Engineer: How does a nanobody grip a largely helical surface where leucines and other nonpolar residues lie among glutamates and arginines? It has to cover the greasy parts while accommodating both kinds of charge. The target is a phage tail assembly protein from the Terrabacteria group, possibly a single domain of it.

Target sequence: MLATEVPFTLPRGVLDSSGALHRDGVMRLATARDEIEPLRDPAVRANGAYLSVLLLARTVVRVGGIEPVTPEILENMFAVDFDHLQRLYERLNASGEVVGTVTCPGCGDAFDVDLSAIEDGGLGG

Starting nanobody: QLQLVESGGGLVQAGGSMRLSCAASRNIASYLVGWHRQAPGKQRELVAKIFRTATYYADSVKGRFTISRDNTKNTVYLQMNSLKVEDTAVYYCAALRFFSLAEYWGQGTQVTVSS

Folding the sequences together gives this model.
Amino acid sequence: MLATEVPFTLPRGVLDSSGALHRDGVMRLATARDEIEPLRDPAVRANGAYLSVLLLARTVVRVGGIEPVTPEILENMFAVDFDHLQRLYERLNASGEVVGTVTCPGCGDAFDVDLSAIEDGGLGG
Amino acid sequence: QLQLVESGGGLVQAGGSMRLSCAASRNIASYLVGWHRQAPGKQRELVAKIFRTATYYADSVKGRFTISRDNTKNTVYLQMNSLKVEDTAVYYCAALRFFSLAEYWGQGTQVTVSS
């Protein structure tokens, strides 16, 4: 039995309007509709980069006490947190793909890396 | 640095078919990949795009063109059927990697449809 929701912890966290920091949240599995409808969105047709925002807005259920997680909230996240969610989304919704975690030695932050996207295992540049 | 190379273009009679290929220098399974075209004197326009299994087509090509991918070959295809003279353009492949927001473009392949 597979869970349809997965907990996560953001590297930095989202500040709410009261100044409270939220790092823990939940992402659910995407449905086919979740992926089809954003591709038809005029914003994604105009700018393909916006696809990630709409996919995450549909699938990130909450971050701490923040629910719903809107496109505006996602747009204003720290880049490392947004990247964390993108990689989680890719791992959670991709069959047969492998995701590795890399720790930044300079800052100590952990980052997920899609190993299938770099197939050479670091051998090629 | 991701390299994209388009191939398969050329001259074809109206009503005919042609398949374009976009070969990537590395795995692009998690990229948003699209085909765009630019006819003489016109602005570049989106033709089709694919993310994982989800696809989108411009109205002008819906039902005639099919975008697909073969991840074992790092290649995205555009099958073009029932070609019309107005499909004449340079066709470009573009790929966007979401976790880095990097966007990559090929150099294009000419498609000419004669009546």

Analyst: However plausible they look, the structures and binding effects here are all computed, not measured. Numbering runs sequentially along each chain and follows no antibody scheme. Each mutant is built on and compared with the reference, the best design so far.

Engineer: Should R26F/Y56R/F98Y be avoided?

Analyst: Yes, predicted binding drops. In the reference, Y56 in CDR2 hydrogen-bonds to target R45, and F98 in CDR3 rests against target S52 and Q86. The mutant cannot be placed reliably, so repulsion between the new arginine and target R40 and R45 is only a possibility.

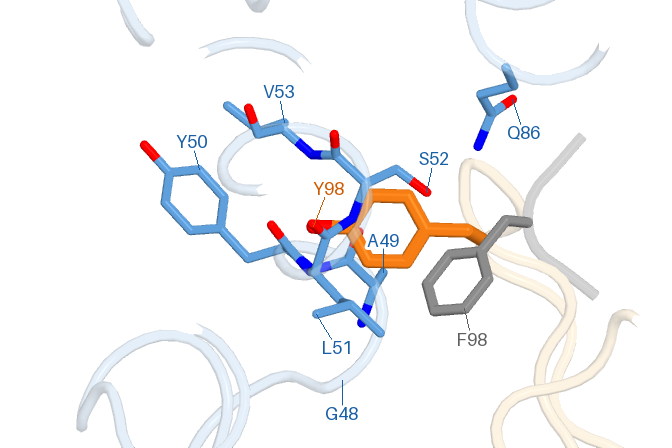
F98Y overlaid on the reference pose near target S52 and Q86, with the old side chain gray, the new one orange and target residues blue. Only one of the repeated predictions is pictured each time, with dashes for its possible hydrogen bonds; a bond that most other predictions lack is treated as absent in the text.

Engineer: What verdict would you give A54F/Y56D/F98L/S100R?

Analyst: Unfavourable; computed binding goes down. The small A54 in CDR2 fits against target E35, I36 and L39, where phenylalanine might be crowded. With four mutations and an uncertain pose, the cause stays open.

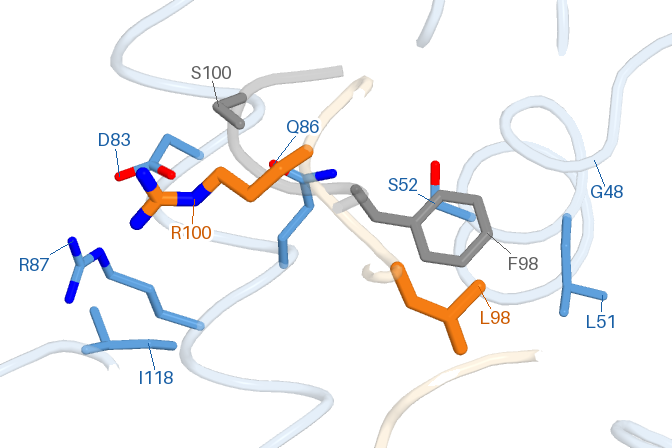
F98L and S100R, with target L51, S52, D83, Q86 and R87.

Engineer: Is R26K/R52K/T55V/L96K tolerated without loss of predicted affinity?

Analyst: No, some is expected to be lost. Binder R52 normally forms a salt bridge with target E35, while binder L96 covers target G48 and A49. Lysine may suit that nonpolar patch poorly, though no dependable pose confirms it.

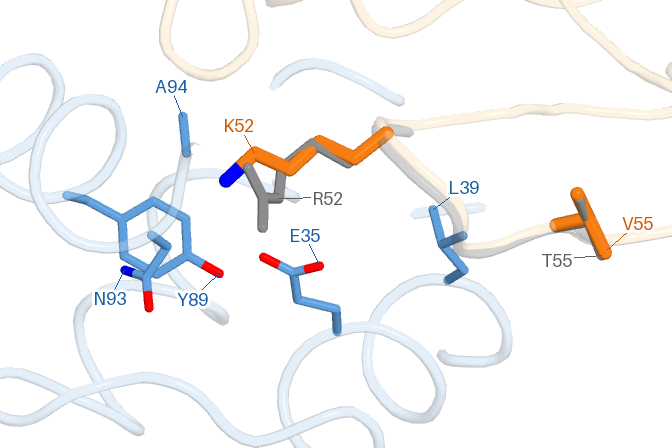
R52K and T55V overlaid on the reference pose, with target E35, L39 and N93.

Engineer: Should L32F/F98H go into the affinity-maturation round?

Analyst: No; it is predicted to undermine binding severely. L32 in CDR1 lies against target G48 and L51, where a rigid ring may not fit, and histidine makes binder position 98 more polar. The new contacts are unresolved, so either could matter.

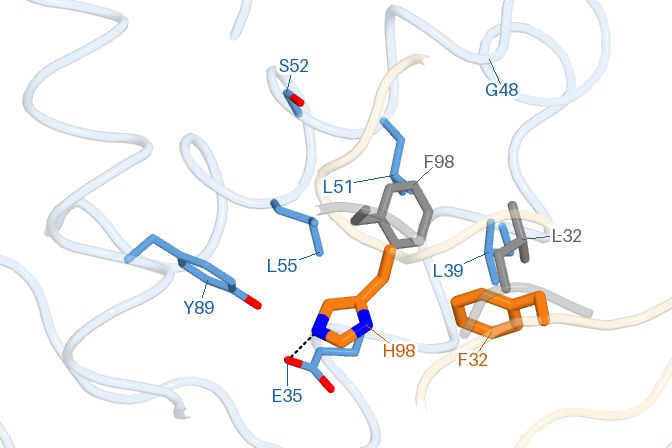
L32F and F98H, with target G48, L51, S52 and L55.

Engineer: Is the nanobody a worse binder after S30T/F51Y/R97Y?

Analyst: Yes, it is modelled to bind worse. F51 in CDR2 nestles among target L39, L51, L55 and Y89, whereas the other two positions make little contact. Burying a hydroxyl there could be costly, but the mutant's placement is too uncertain to tell.

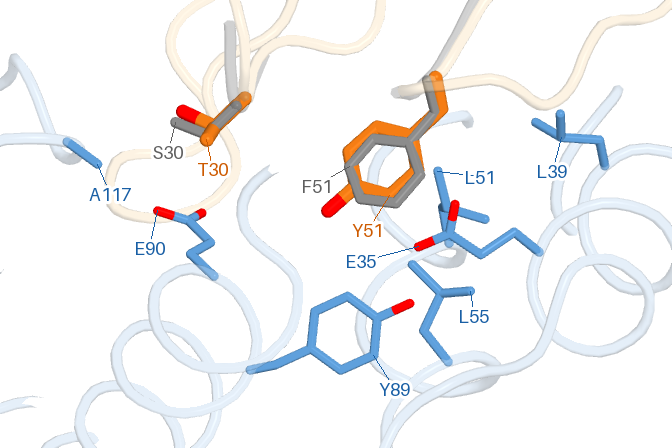
F51Y and S30T, with target L39, L51, L55, Y89 and E90.

Engineer: Would you keep Y56D/F98I/S100R/L101G or drop it?

Analyst: Keep it; predicted binding improves greatly, and this becomes the reference. The pose shifts, and D56 replaces the tyrosine's hydrogen bond to target R45 with a salt bridge. In CDR3, I98 meets target L51 instead of S52 and Q86, R100 grazes the target, and G101 gives up a faint contact. Better charge pairing and nonpolar fit may contribute, but Y56D and S100R also appear in an earlier, lower-ranked mutant, so context matters.

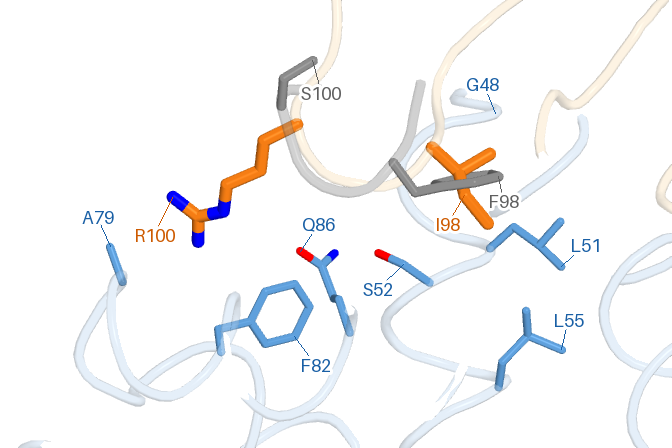
F98I and S100R, with target L51, S52, A79 and Q86.

Engineer: Should we avoid R52K/T55S/L96P?

Analyst: Yes, computed binding drops sharply. K52 retains the bridge to target E35, but P96 loses the leucine's hold on target G48 and A49. The pose moves, and binder R97 loses its salt bridge with target E90. Proline may be distorting CDR3.

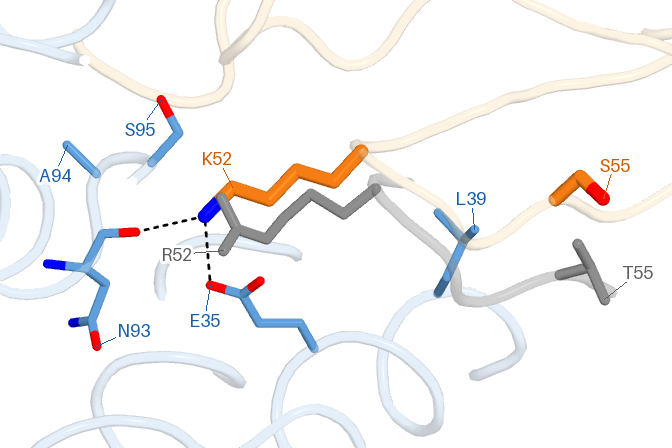
R52K and T55S, with target E35, L39 and N93.

Engineer: What is your verdict on N27W/T55S/L96V/I98L?

Analyst: Unfavourable; modelled binding goes down. W27 reaches target E97 and L98 adds target S52, yet the shorter V96 leaves target G48 and only brushes A49. The added contacts may not make up for uncovering that patch.

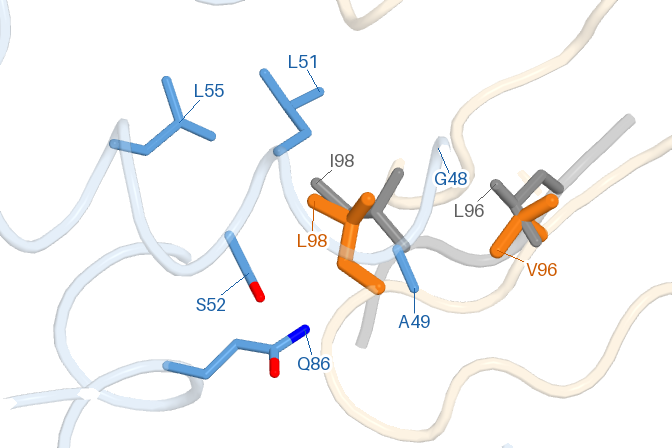
I98L and L96V, with target G48, A49, L51 and S52.

Engineer: Is D56P/L96Y/I98L tolerated?

Analyst: No, much of the predicted affinity is lost. Proline removes the charge that pairs with target R45, and tyrosine may be too bulky against target G48 and A49. Both are inferences from the reference, since the mutant has no trustworthy pose.

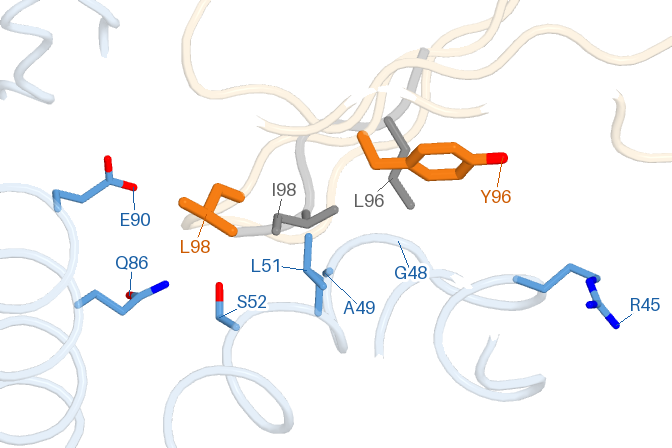
I98L and L96Y, with target G48, A49, L51 and S52.

Engineer: Should K49M/R97S go into affinity maturation?

Analyst: Yes; it is predicted to boost binding and becomes the reference. K49 in CDR2 holds a positive charge near target R45, whereas neutral methionine lies against both that arginine and target L39. Framework L46 also gains a backbone hydrogen bond to target R45. Relieving repulsion plausibly outweighs losing the lysine's hydrogen bond, although R97S, which gives up the bridge to target E90, has no separate test.

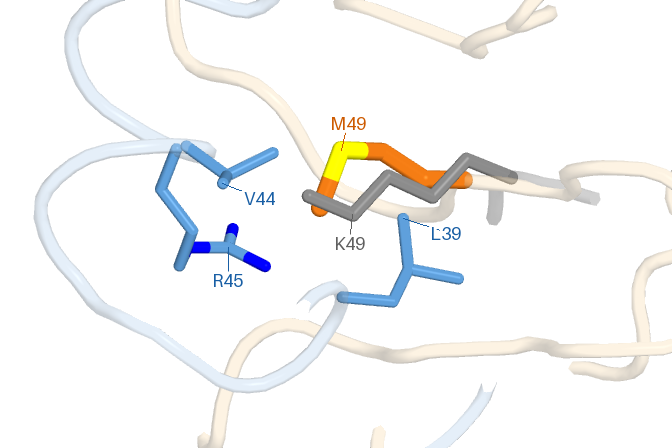
K49M, with target L39, V44 and R45.

Engineer: Is A54Y/D56E/I98L/R100G a worse binder than the reference?

Analyst: Yes, far worse in the predictions. Y54 touches more of the target, and E56 bridges both target R40 and R45. However, R100 pairs with target E90 in this reference, and glycine cannot. Binder L46 also loses its hydrogen bond, and binder K62 comes near the like-charged target R45. Those costs may dominate.

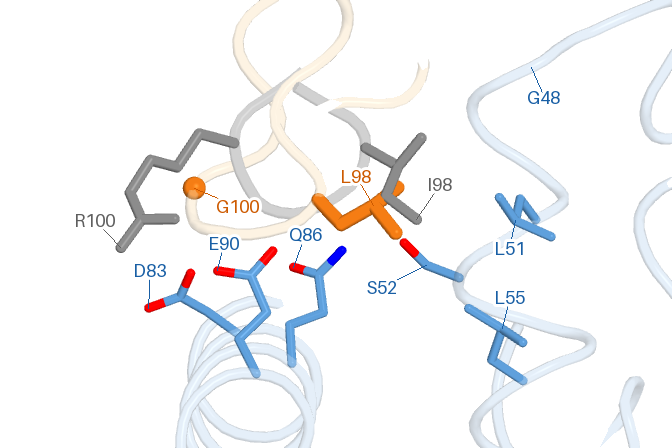
I98L and R100G, with target L51, S52, Q86 and E90.

Engineer: Would you keep or drop M49K/R100L?

Analyst: Drop it; expected binding suffers. Lysine again puts positive charge beside target R45, and binder L46 loses its contacts there, while L100 forfeits the bridge to target E90. This fits a preference for methionine at binder position 49 without isolating it.

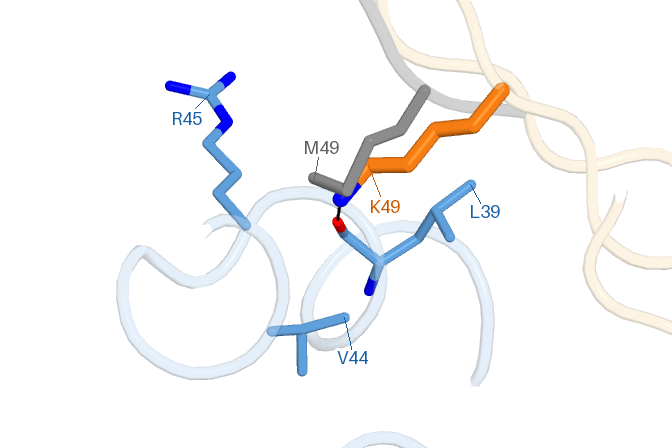
M49K, with target L39, V44 and R45.

Engineer: Should S30N/L32V/A58V/R100Y be avoided?

Analyst: Yes, predicted binding falls steeply. N30 gains a hydrogen bond to target E90, but Y100 loses the salt bridge to that residue. The smaller V32 leaves target G48 and hardly reaches L51, suggesting a looser nonpolar centre.

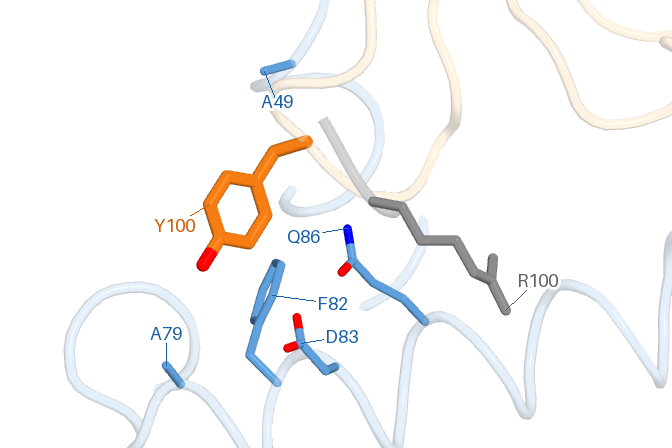
R100Y, with the reference overlaid on the mutant's pose, near target F82, D83 and Q86.

Engineer: What verdict does R52V/D56Q/F99H get?

Analyst: Very unfavourable; computed binding goes far down. It removes the charges that pair with target E35 and R45, along with the phenyl ring lying across target S52, Q86, Y89 and E90. No reliable pose emerges, and any of the three could be responsible.

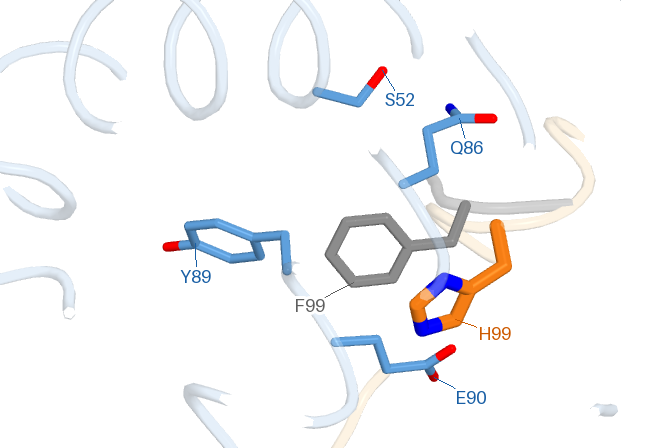
F99H overlaid on the reference pose, with target S52, Q86, Y89 and E90.

Engineer: Is F51I/D56E/L96I tolerated?

Analyst: No, the modelled loss of affinity is large. I51 keeps target L39 and L51 but misses E35 and L55, while I96 only skims target G48. E56 adds a bridge to target R40, yet binder L46 loses its hydrogen bond. Side-chain shape seems to matter even when hydrophobic character is preserved.

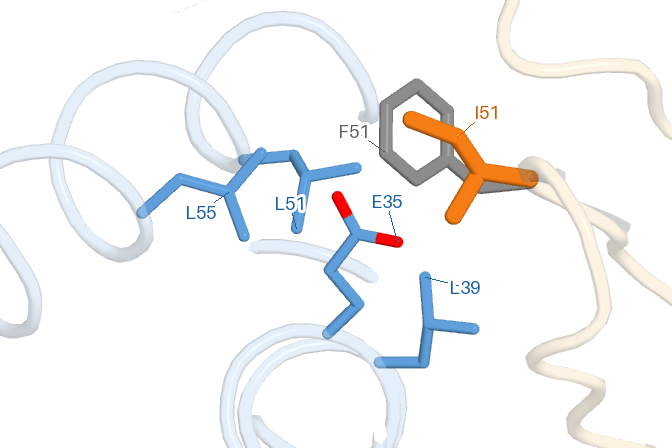
F51I, with target E35, L39, L51 and L55.

Engineer: Does R52K/A54M/A58D belong in the maturation round?

Analyst: No; it is predicted to weaken binding greatly. K52 keeps the arginine's salt bridge and hydrogen bond but no longer lies against target N93. M54 still meets target I36, and D58 gains a bridge to target R45. Binder F51 and F99 lose some packing, though these modest changes do not fully explain so large a drop.

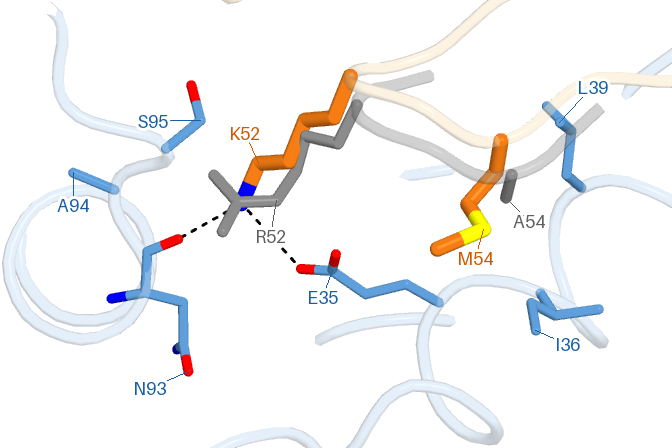
R52K and A54M, with target E35, I36, L39 and N93.

Engineer: Is the nanobody worse than the reference after S30D/Y57F/S97D?

Analyst: No, it is expected to bind better, and these mutations carry forward. In CDR1, S30 only grazes target E90, whereas D30 hydrogen-bonds to the backbone and side chain of S95 in a target loop. F57 stays marginal, like the tyrosine, and binder position 97 still has no steady contact. The new hydrogen bonds are a plausible reason, though the three mutations are not separated.

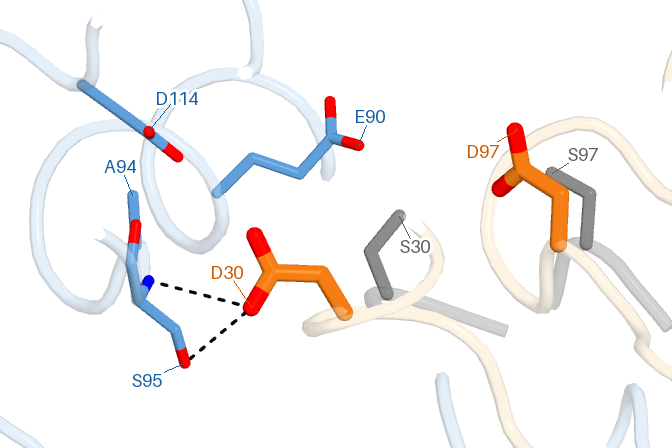
S30D and S97D, with target E90, A94 and S95.

Engineer: Which design ranks highest overall?

Analyst: That last mutant, with a confidently modelled interface and far better predicted binding than the start. It differs from the start by S30D/K49M/Y56D/Y57F/R97D/F98I/S100R/L101G.

Final sequence: QLQLVESGGGLVQAGGSMRLSCAASRNIADYLVGWHRQAPGKQRELVAMIFRTATDFADSVKGRFTISRDNTKNTVYLQMNSLKVEDTAVYYCAALDIFRGAEYWGQGTQVTVSS

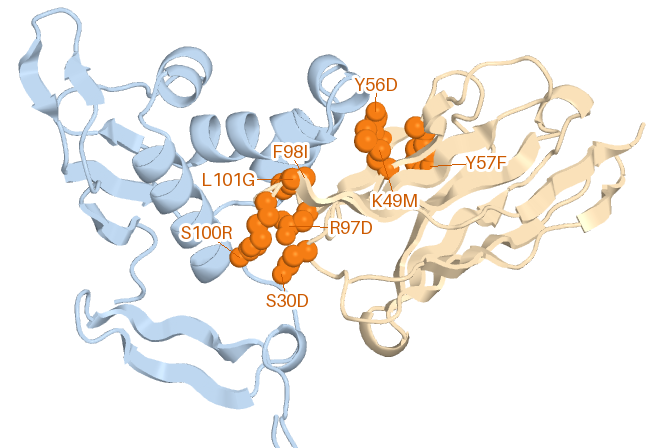
The final complex, with the target pale blue, the binder pale orange and side chains that differ from the start as orange spheres.

Engineer: So what does this target want from a binder?

Analyst: The predictions favour a closely fitted nonpolar centre. On the binder, that means phenylalanine at 51 against target L39, L51 and L55, leucines at 32 and 96 over target G48, isoleucine at 98 beside target L51 and S52, and phenylalanine at 99 reaching target Q86 and Y89. A small alanine stays at binder position 54.

Around that centre they favour matched polar partners: binder R52 for target E35 and N93, binder D56 for target R45, binder R100 for target E90, and binder D30 for target S95. Near target R45, neutral binder M49 accompanies a backbone hydrogen bond from framework L46.

They argue against positive charge at binder positions 49 and 56, extra bulk at 54, and replacing L32, F51, R52 or L96, even with similar residues. An extra salt bridge is no guarantee of improvement when other contacts slip. Because every mutant combines several mutations, these preferences remain inferences about individual positions, best supported as a set.